# Mutants of a nanobody designed against macaque CHCHD7

The surface covered by this nanobody was made of two helical stretches and the loops that follow them, with exposed hydrophobic side chains set among polar and charged ones. It belonged to coiled-coil-helix-coiled-coil-helix domain-containing protein 7 (CHCHD7) of Macaca fascicularis.

Target sequence: MPVVTGRLRDPDINPCLSESDASTRCLDENNYDKERCSTYFLKYKNCRKFWHSIMMQRRRNGVKPCMPTAAERDEILRAMGKMPY

Starting nanobody: QLQLVESGGGLVQAGGSLRLSCTASGFTFYMGWFRQGPGKEREFVASILLPGGSTYYADSVKGRFTISRDNAKNTLYLQMNSLKSEDTAVYYCATVDILRTSRSSIGKSFYWGKGTRVTVSS

In silico complex, binder last:
């Protein structure tokens, strides 16, 4: 999993910071044993997939910003009732 | 103004099946089912995200309930199999407007239908 650094730490731009950080933390704590961290990698992947699909739909409908801001994403997740990743 | 209308509720014996429907008056990207049993808080049941059809289920209904959507009819379905008495509830169709921006002072939100009652007898 890529490490998220500096310029990508803006939560309004990067929707999956927590999931990325959790993946990195798991690797650090488990001597980089990827198999022990597979659930964190899957959550990060599903997070990216989920928000990408919403971004594309907003883009199709002329909504800006296409990627919902951190506040908009929190509202969407709250309304869903179950974490989609 | 978006409207959601549920149908298909009724009385069914435990182990039986029902199919709920929800018709939306306009385009929706996210649709889901929630339920409220007697004396309980409203809880999430299932949801579907368009396009692509990703589905999500509460653990209590996984393997028994199937959510689907007919895009041509703008209709959401919930197929409920192997029903149990604890599934007795008013079932609500719901949506959230993913196209709304934070600059919009109107709504928040989250839209509900009026609900359809499901009673599972033992």
């Amino acid at each position: 999993m890529p490490v998220v650094t500096g310029r990508l730490r803006d939560p309004d731009i990067n929707p999956c910071l927590s999931e990325s950080d959790a993946s990195t933390r798991c690797l650090d704590e488990n001597n980089y044993d990827k198999e022990r961290c597979s659930t964190y990698f899957l959550k990060y992947k599903n997070c990216r997939k989920f928000w990408h699909s919403i971004m594309m739909q907003r883009r199709r409908n002329g909504v800006k910003p296409c990627m919902p801001t951190a506040a908009e994403r929190d509202e969407i997740l709250r309304a869903m009732g179950k974490m989609p990743y | 103004q978006l409207q959601l209308v549920e149908s298909g509720g009724g009385l069914v014996q435990a182990g039986g099946s029902l199919r709920l429907s929800c018709t939306a008056s306009g385009f929706t990207f996210y649709m889901g089912w929630f339920r409220q049993g007697p004396g309980k808080e409203r809880e999430f049941v299932a949801s579907i995200l368009l396009p692509g059809g990703s589905t999500y289920y509460a653990d209590s209904v996984k393997g028994r309930f199937t959510i689907s959507r007919d895009n041509a009819k703008n209709t959401l379905y919930l197929q409920m199999n192997s029903l149990k008495s604890e599934d007795t509830a008013v079932y609500y169709c719901a949506t959230v407007d993913i196209l709304r921006t934070s600059r919009s002072s109107i709504g928040k939100s989250f839209y509900w239908g009026k609900g359809t009652r499901v009673t599972v007898s033992s």

Every structure here was predicted, and every binding outcome was inferred from those models without measurement. Residues are numbered sequentially along each chain, with no antibody numbering scheme.

In the starting model, binder Phe29, Leu49, Ile98 and Leu99 covered the target from Phe50 to Val63. Binder Arg100 and Ser102 met target Glu75 and Glu72, while binder Tyr30, Phe44, Val96 and Phe110 lay along target Ala79 to Lys82. Each mutant was built on and compared with the template, the best design up to that point.

1. For the Y30L, S54N, K108R mutant, expected binding was on par with the starting template's, and the mutations were dropped. Binder Leu30 lay against target Met80 as the tyrosine had, while positions 54 and 108 had no stable partner before or after. A hydrogen bond appeared between binder Ser47 and the target Met80 backbone, and binder Arg100 lost its salt bridge to target Glu75, so gains and losses may have cancelled.

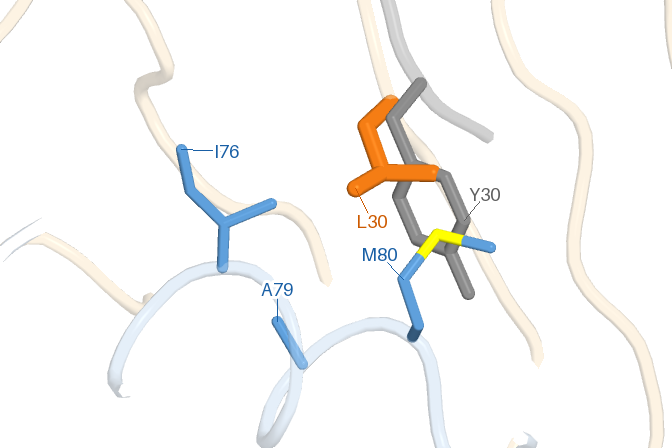
Y30L beside target Ile76, Ala79 and Met80, with the old side chain gray, the new one orange and target residues blue. In every panel, a dashed line is a polar contact in that particular model; only those that persist from model to model count as bonds in the text.

2. With S109H on the binder, predicted affinity roughly matched the template's, and the template stayed. Serine had only grazed target Glu75. Histidine also reached toward target Ile76 and Ala79 but settled against none of the three, so its extra bulk seemed to bury little surface.

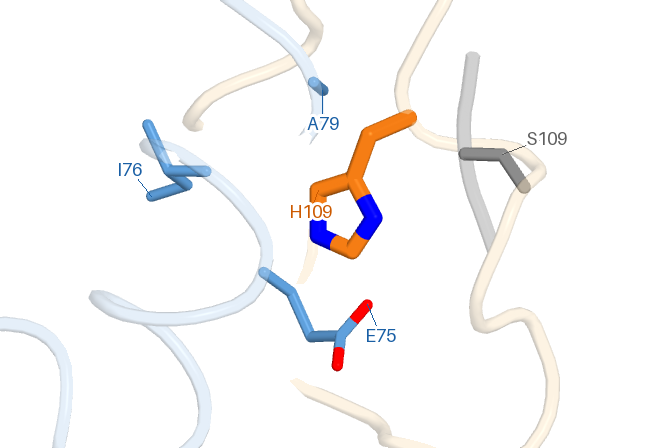
S109H with target Glu75, Ile76 and Ala79.

3. S102R, I106G and F110L together appeared inconsequential for predicted binding and were not kept. Binder Ser102 had hydrogen-bonded to target Glu72 through both backbone and side chain, whereas arginine merely brushed that region. Binder Leu110 preserved the contact with target Ala79, and position 106 remained unengaged. A new backbone hydrogen bond from binder Lys108 to target Glu75 may have offset the loss.

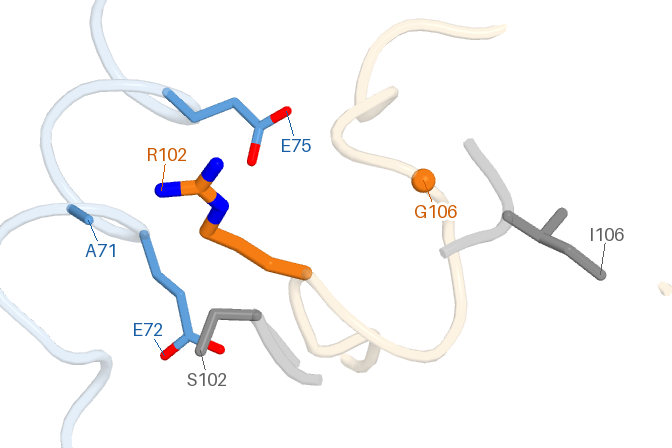
S102R and I106G, shown with target Ala71, Glu72 and Glu75.

4. In the modelled complex, the S54N, S109L, F110A combination was a slightly affinity-enhancing change, and it became the template. Binder Leu109 rested on target Glu75 and Ile76, where serine had hardly reached the helix. Binder Ala110 gave up most of the contact with target Ala79, Asn54 found no regular partner, and the Arg100 salt bridge disappeared. Added nonpolar packing at 109 was the most plausible gain, although it was never tested alone.

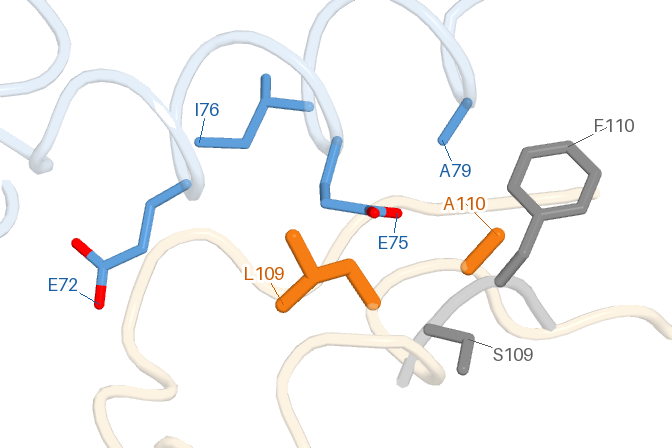
S109L and F110A with target Glu72, Glu75, Ile76 and Ala79.

5. For the P51T, I98E, L99T mutant, predicted binding deteriorated sharply, and the template stood. Binder Pro51 had touched target Gln57, binder Ile98 had covered target Ile54 and Gln57, and binder Leu99 had lain across target Arg58, Asn61 and Val63. The mutant could not be placed reliably, so its contacts were unknown. A carboxylate beside target Ile54 would probably be costly to bury, but any of the three mutations could have contributed.

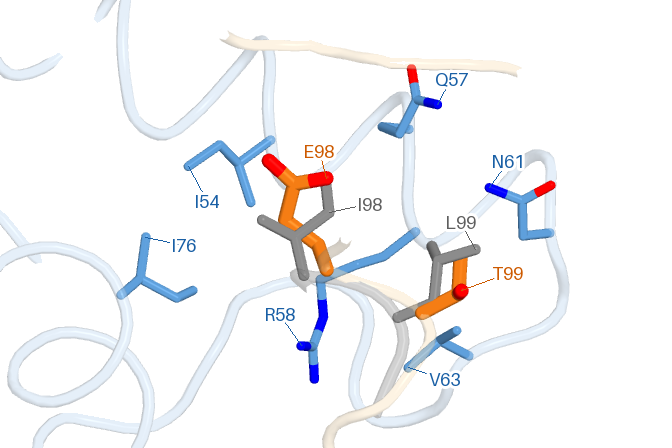
I98E and L99T with target Ile54, Gln57, Arg58, Asn61, Val63 and Ile76.

6. Once the binder acquired N54S, the complex was predicted to be about as stable as before, and Asn54 stayed. Neither side chain held a lasting contact with the target. This reversion suggested that the small gain in mutant 4 had come from binder position 109, 110 or both.

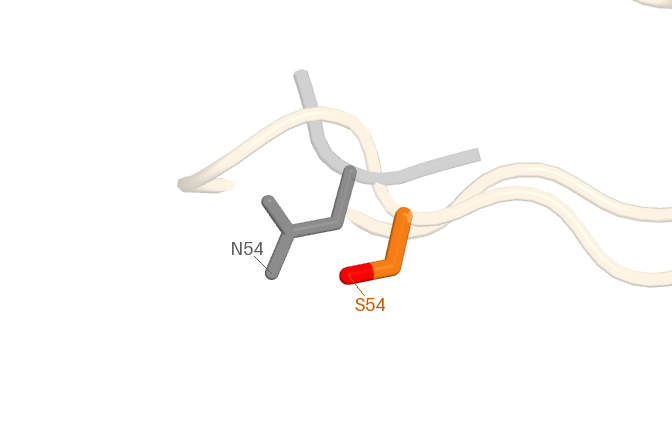
N54S, with no target residue near enough to draw.

7. For the Y30T mutant, expected binding was weaker than the template's, so tyrosine was retained. In this template, binder Tyr30 both leaned on target Met80 and hydrogen-bonded to its backbone. Threonine also has a hydroxyl but was probably too short to do both jobs. The mutant gave no trustworthy binding geometry in which to check that.

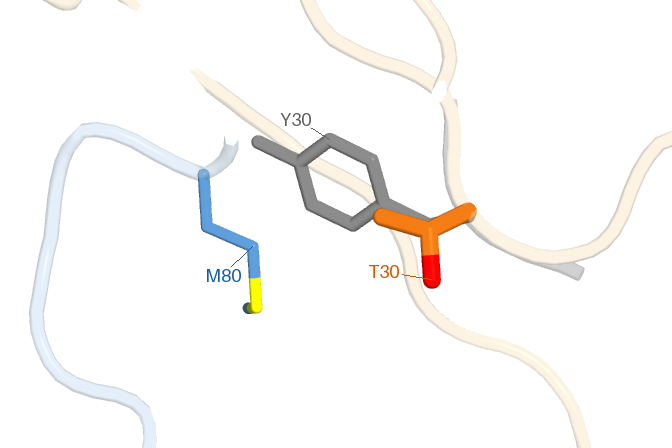
Y30T beside target Met80.

8. With Y30L, I106G and A110L on the binder, computed affinity decreased relative to the template, and the set was discarded. Binder Leu30 contacted target Ile76, Ala79 and Met80 but could not supply the tyrosine's hydrogen bond. Binder Leu110 only skimmed the helix, and position 106 still had no steady partner. The missing bond may explain the contrast with mutant 1, whose template had not shown that bond in the first place.

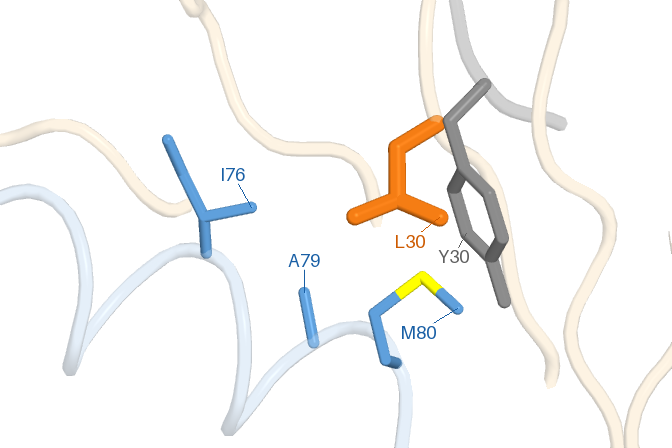
Y30L with target Ile76, Ala79 and Met80.

9. P51Q, I98Y and G107Y together appeared detrimental to predicted binding and were left behind. Binder Pro51 and Ile98 had shared target Gln57, with the isoleucine also meeting target Ile54 and making a backbone hydrogen bond to target Arg58. Binder Gly107 had made no regular contact. Tyrosine may have been too bulky at 98, but without a dependable model of the mutant the cause stayed open.

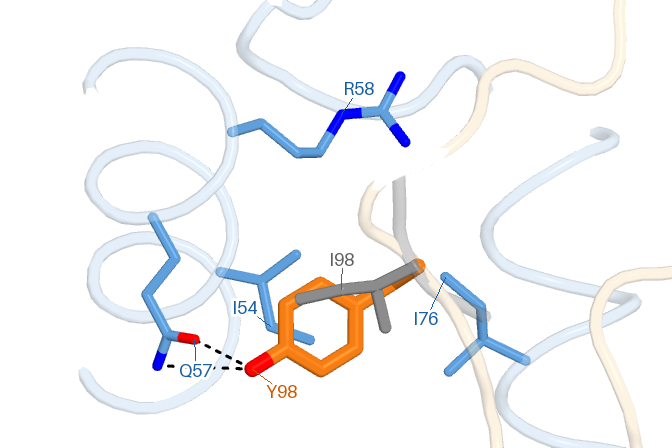
I98Y with target Ile54, Gln57, Arg58 and Ile76.

10. The Y56N, V96F, L99S combination was computed to be a strongly affinity-reducing change and was rejected. It altered three contact patches at once: binder Tyr56 on target Lys82 and Pro84, binder Val96 on target Ile76, Ala79 and Met80, and binder Leu99 on target Arg58, Asn61 and Val63. No convincing docked arrangement emerged. The smaller polar residues may have shed packing while phenylalanine crowded the helix.

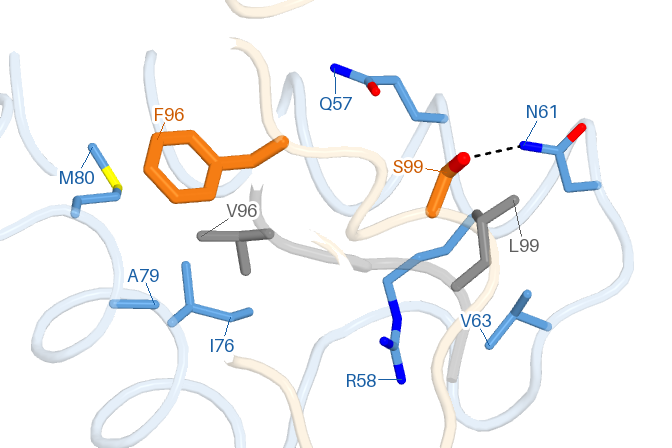
L99S and V96F with target Gln57, Arg58, Asn61, Val63, Ile76, Ala79 and Met80.

11. For the S47M, L50W, A110L mutant, predicted binding improved, and all three mutations entered the template. Binder Ser47 had lacked a consistent contact, but methionine reached target Met80, Lys82 and Pro84. Binder position 50 had no steady partner with either residue, and Leu110, like alanine, only grazed target Ala79. A long, flexible, nonpolar side chain fitting against the target's terminal loop was the likeliest explanation, though no mutant isolated it.

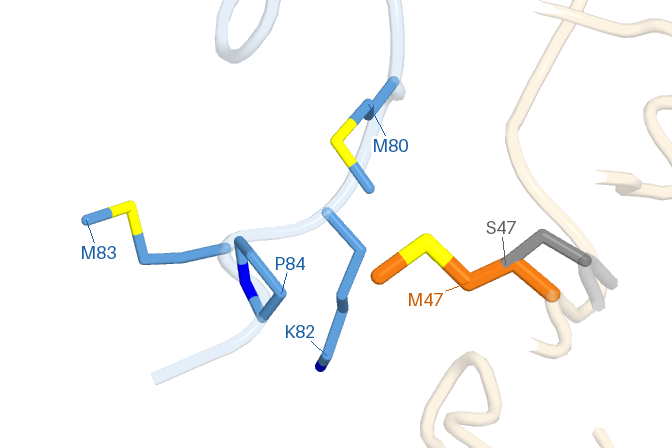
S47M with target Met80, Lys82, Met83 and Pro84.

12. With L99E introduced, the modelled complex was about as stable as before, and leucine was kept. Binder Glu99 no longer lay against target Arg58, but it still touched target Asn61 and Val63 and added hydrogen bonds to target Gln57 and Asn61. These amides can donate to a carboxylate, so polar bonding apparently made up for the reduced hydrophobic contact.

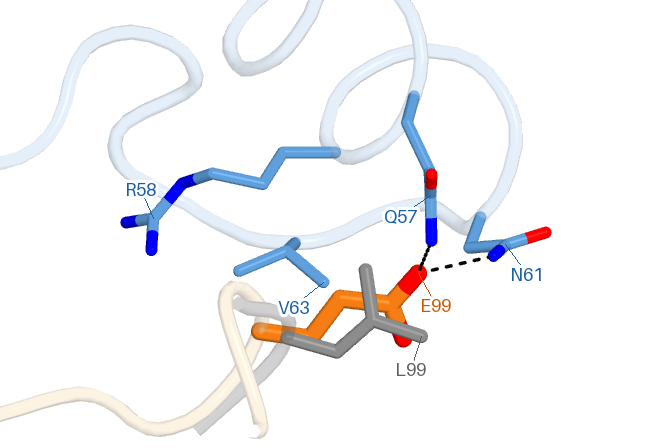
L99E with target Gln57, Arg58, Asn61 and Val63.

13. For the V96L, S102Y, R103E mutant, expected binding was level with that of the template, which was retained. Binder Leu96 sat more loosely on target Ile76, Ala79 and Met80 than valine had. Binder Tyr102 kept the backbone hydrogen bond to target Glu72, moved its side-chain bond to target Glu75, and spread over both and Ala71. Binder Glu103 lost only a glancing contact with target Lys64. Broader contact at 102 may have balanced a poorer fit at 96.

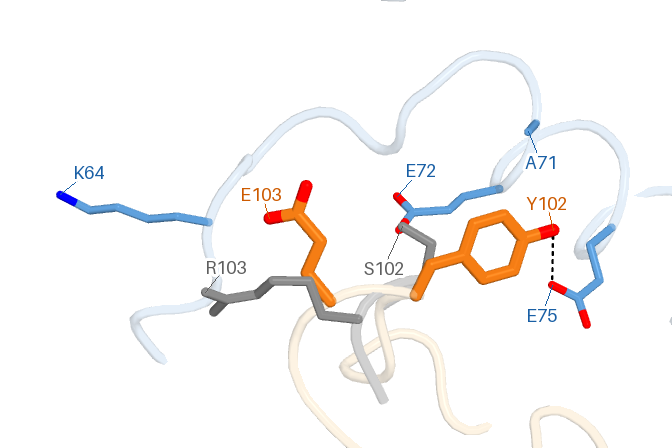
S102Y and R103E with target Lys64, Ala71, Glu72 and Glu75.

14. With L49M, V96I and T101R on the binder, predicted affinity fell below the template's, and none was carried forward. Binder Met49 kept target Phe50 and added Met80, while binder Arg101 turned a light touch on target Lys64 into packing and a hydrogen bond to its backbone. However, binder Ile96 lost target Ile76, and binder Phe27 and Phe29 lost their former contacts on the first helical stretch. The nanobody may have shifted in a way that cost more than the new contacts returned.

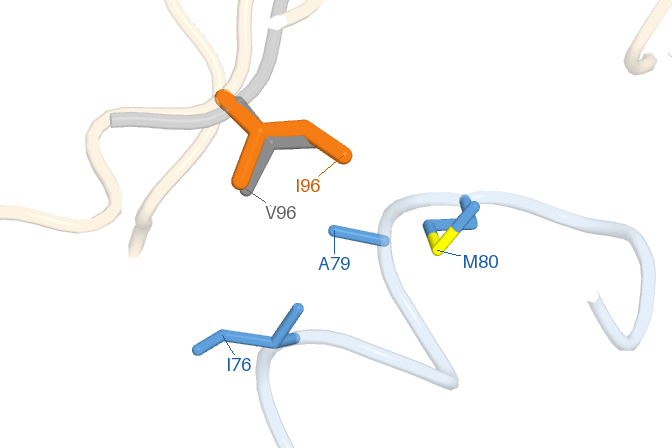
V96I with target Ile76, Ala79 and Met80.

15. G53D appeared slightly beneficial to predicted binding and joined the template. Neither glycine nor aspartate at binder position 53 made a persistent contact with the target, so the contacts did not explain the gain. Replacing glycine can stiffen a loop, but that remained conjecture here.

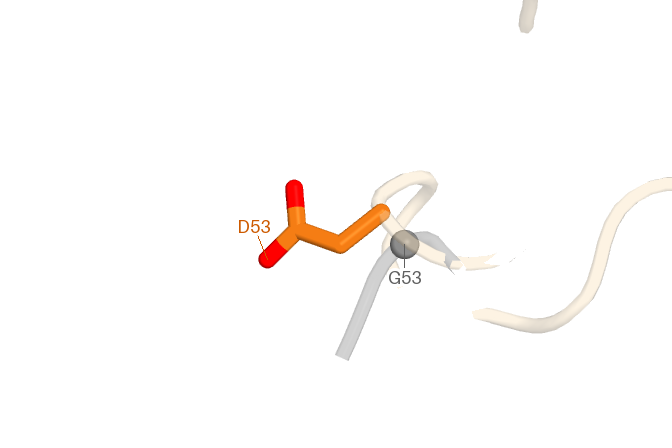
G53D, with no target residue close enough to be shown.

16. In the modelled complex, the Y30L, L49I, S102R combination reduced affinity greatly and was discarded. Binder Leu30 again lacked the hydrogen bond to target Met80, and binder Phe29 came off target Ser53 and Ile54. Binder Ile49 added target Met80 and Pro84 to its Phe50 contact, and binder Arg102 exchanged serine's side-chain bond to target Glu72 for a salt bridge with Glu75. The losses at 29 and 30 may have dominated, although they did not clearly account for so large a drop.

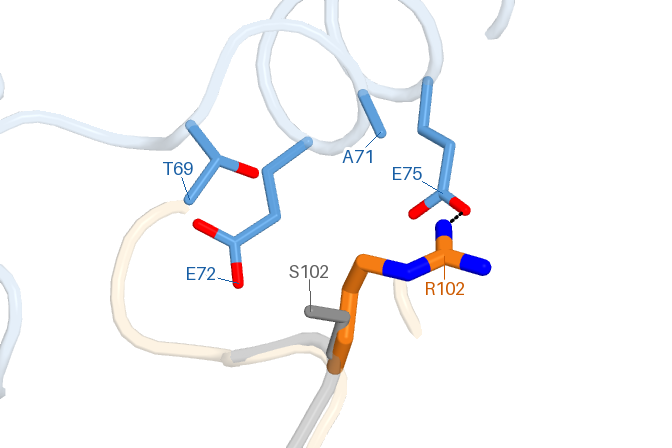
S102R with target Thr69, Ala71, Glu72 and Glu75.

17. For the L99H, R100W, L109R mutant, predicted binding deteriorated, and the template was unchanged. Binder His99 kept leucine's partners and added target Gln57. Binder Trp100 retained the backbone hydrogen bond to target Arg58 and lay over target Glu72 and Glu75. Binder Arg109 touched target Glu75 as leucine had, without forming a salt bridge. Only binder Phe34's contact with target Gly81 was lost, so the contacts offered little explanation, though covering carboxylates with an indole could carry a desolvation cost.

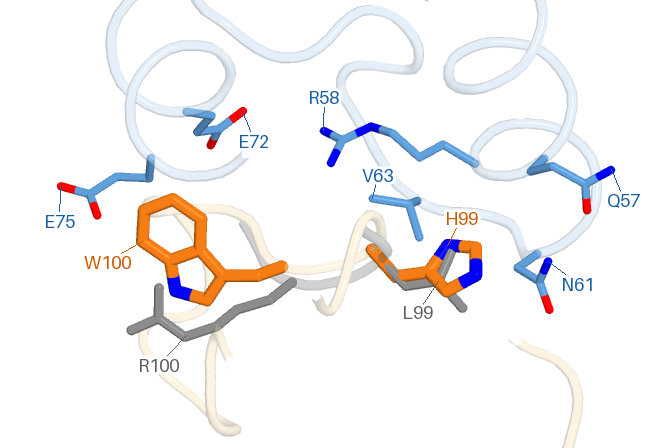
L99H and R100W with target Gln57, Arg58, Asn61, Val63, Glu72 and Glu75.

The best design overall was mutant 15, which differed from the start by S47M, L50W, G53D, S54N, S109L and F110L. Its predicted binding ranked far above the starting nanobody's, and its interface was modelled with moderate confidence.

Final nanobody: QLQLVESGGGLVQAGGSLRLSCTASGFTFYMGWFRQGPGKEREFVAMILWPGDNTYYADSVKGRFTISRDNAKNTLYLQMNSLKSEDTAVYYCATVDILRTSRSSIGKLLYWGKGTRVTVSS

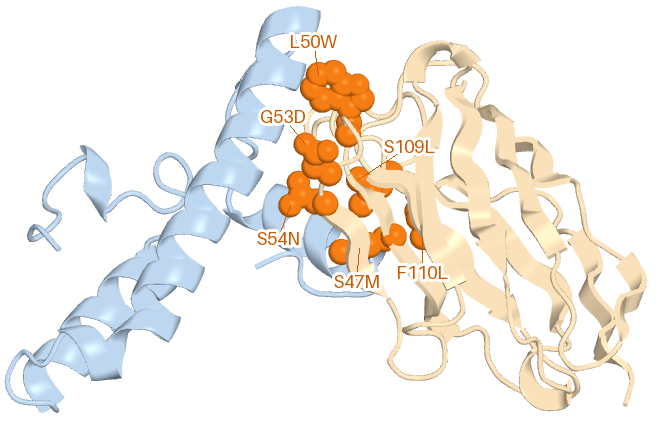
The whole final complex, with the target pale blue, the binder pale orange and the side chains that differ from the start as orange spheres.

The predictions favored a binder that covered target Ile76 to Pro84 with well-fitted, largely nonpolar side chains. Binder Tyr30, which both packed against target Met80 and hydrogen-bonded to its backbone, had the most direct support. Methionine at binder position 47 and leucine at 109 each belonged to a favorable combination, and binder Phe44, Tyr56 and Val96 filled out this patch. On the other helical stretch, the favored designs kept binder Phe29 and Ile98 against target Ile54, and binder Leu49 against target Phe50.

The polar margins allowed more choice. Binder position 99 accepted leucine or glutamate, and 102 accepted serine or, in one combination, tyrosine, both offering a hydroxyl to the target's glutamates. Aspartate at binder position 53 was mildly favored without a steady contact. The predictions disfavored losing the Tyr30 hydrogen bond and, with less certainty because the mutations came in groups, placing charge or an aromatic ring at binder position 98, enlarging 96 or replacing Leu49. Extra contacts alone were a poor guide, since several mutants gained them and were still predicted to bind more weakly.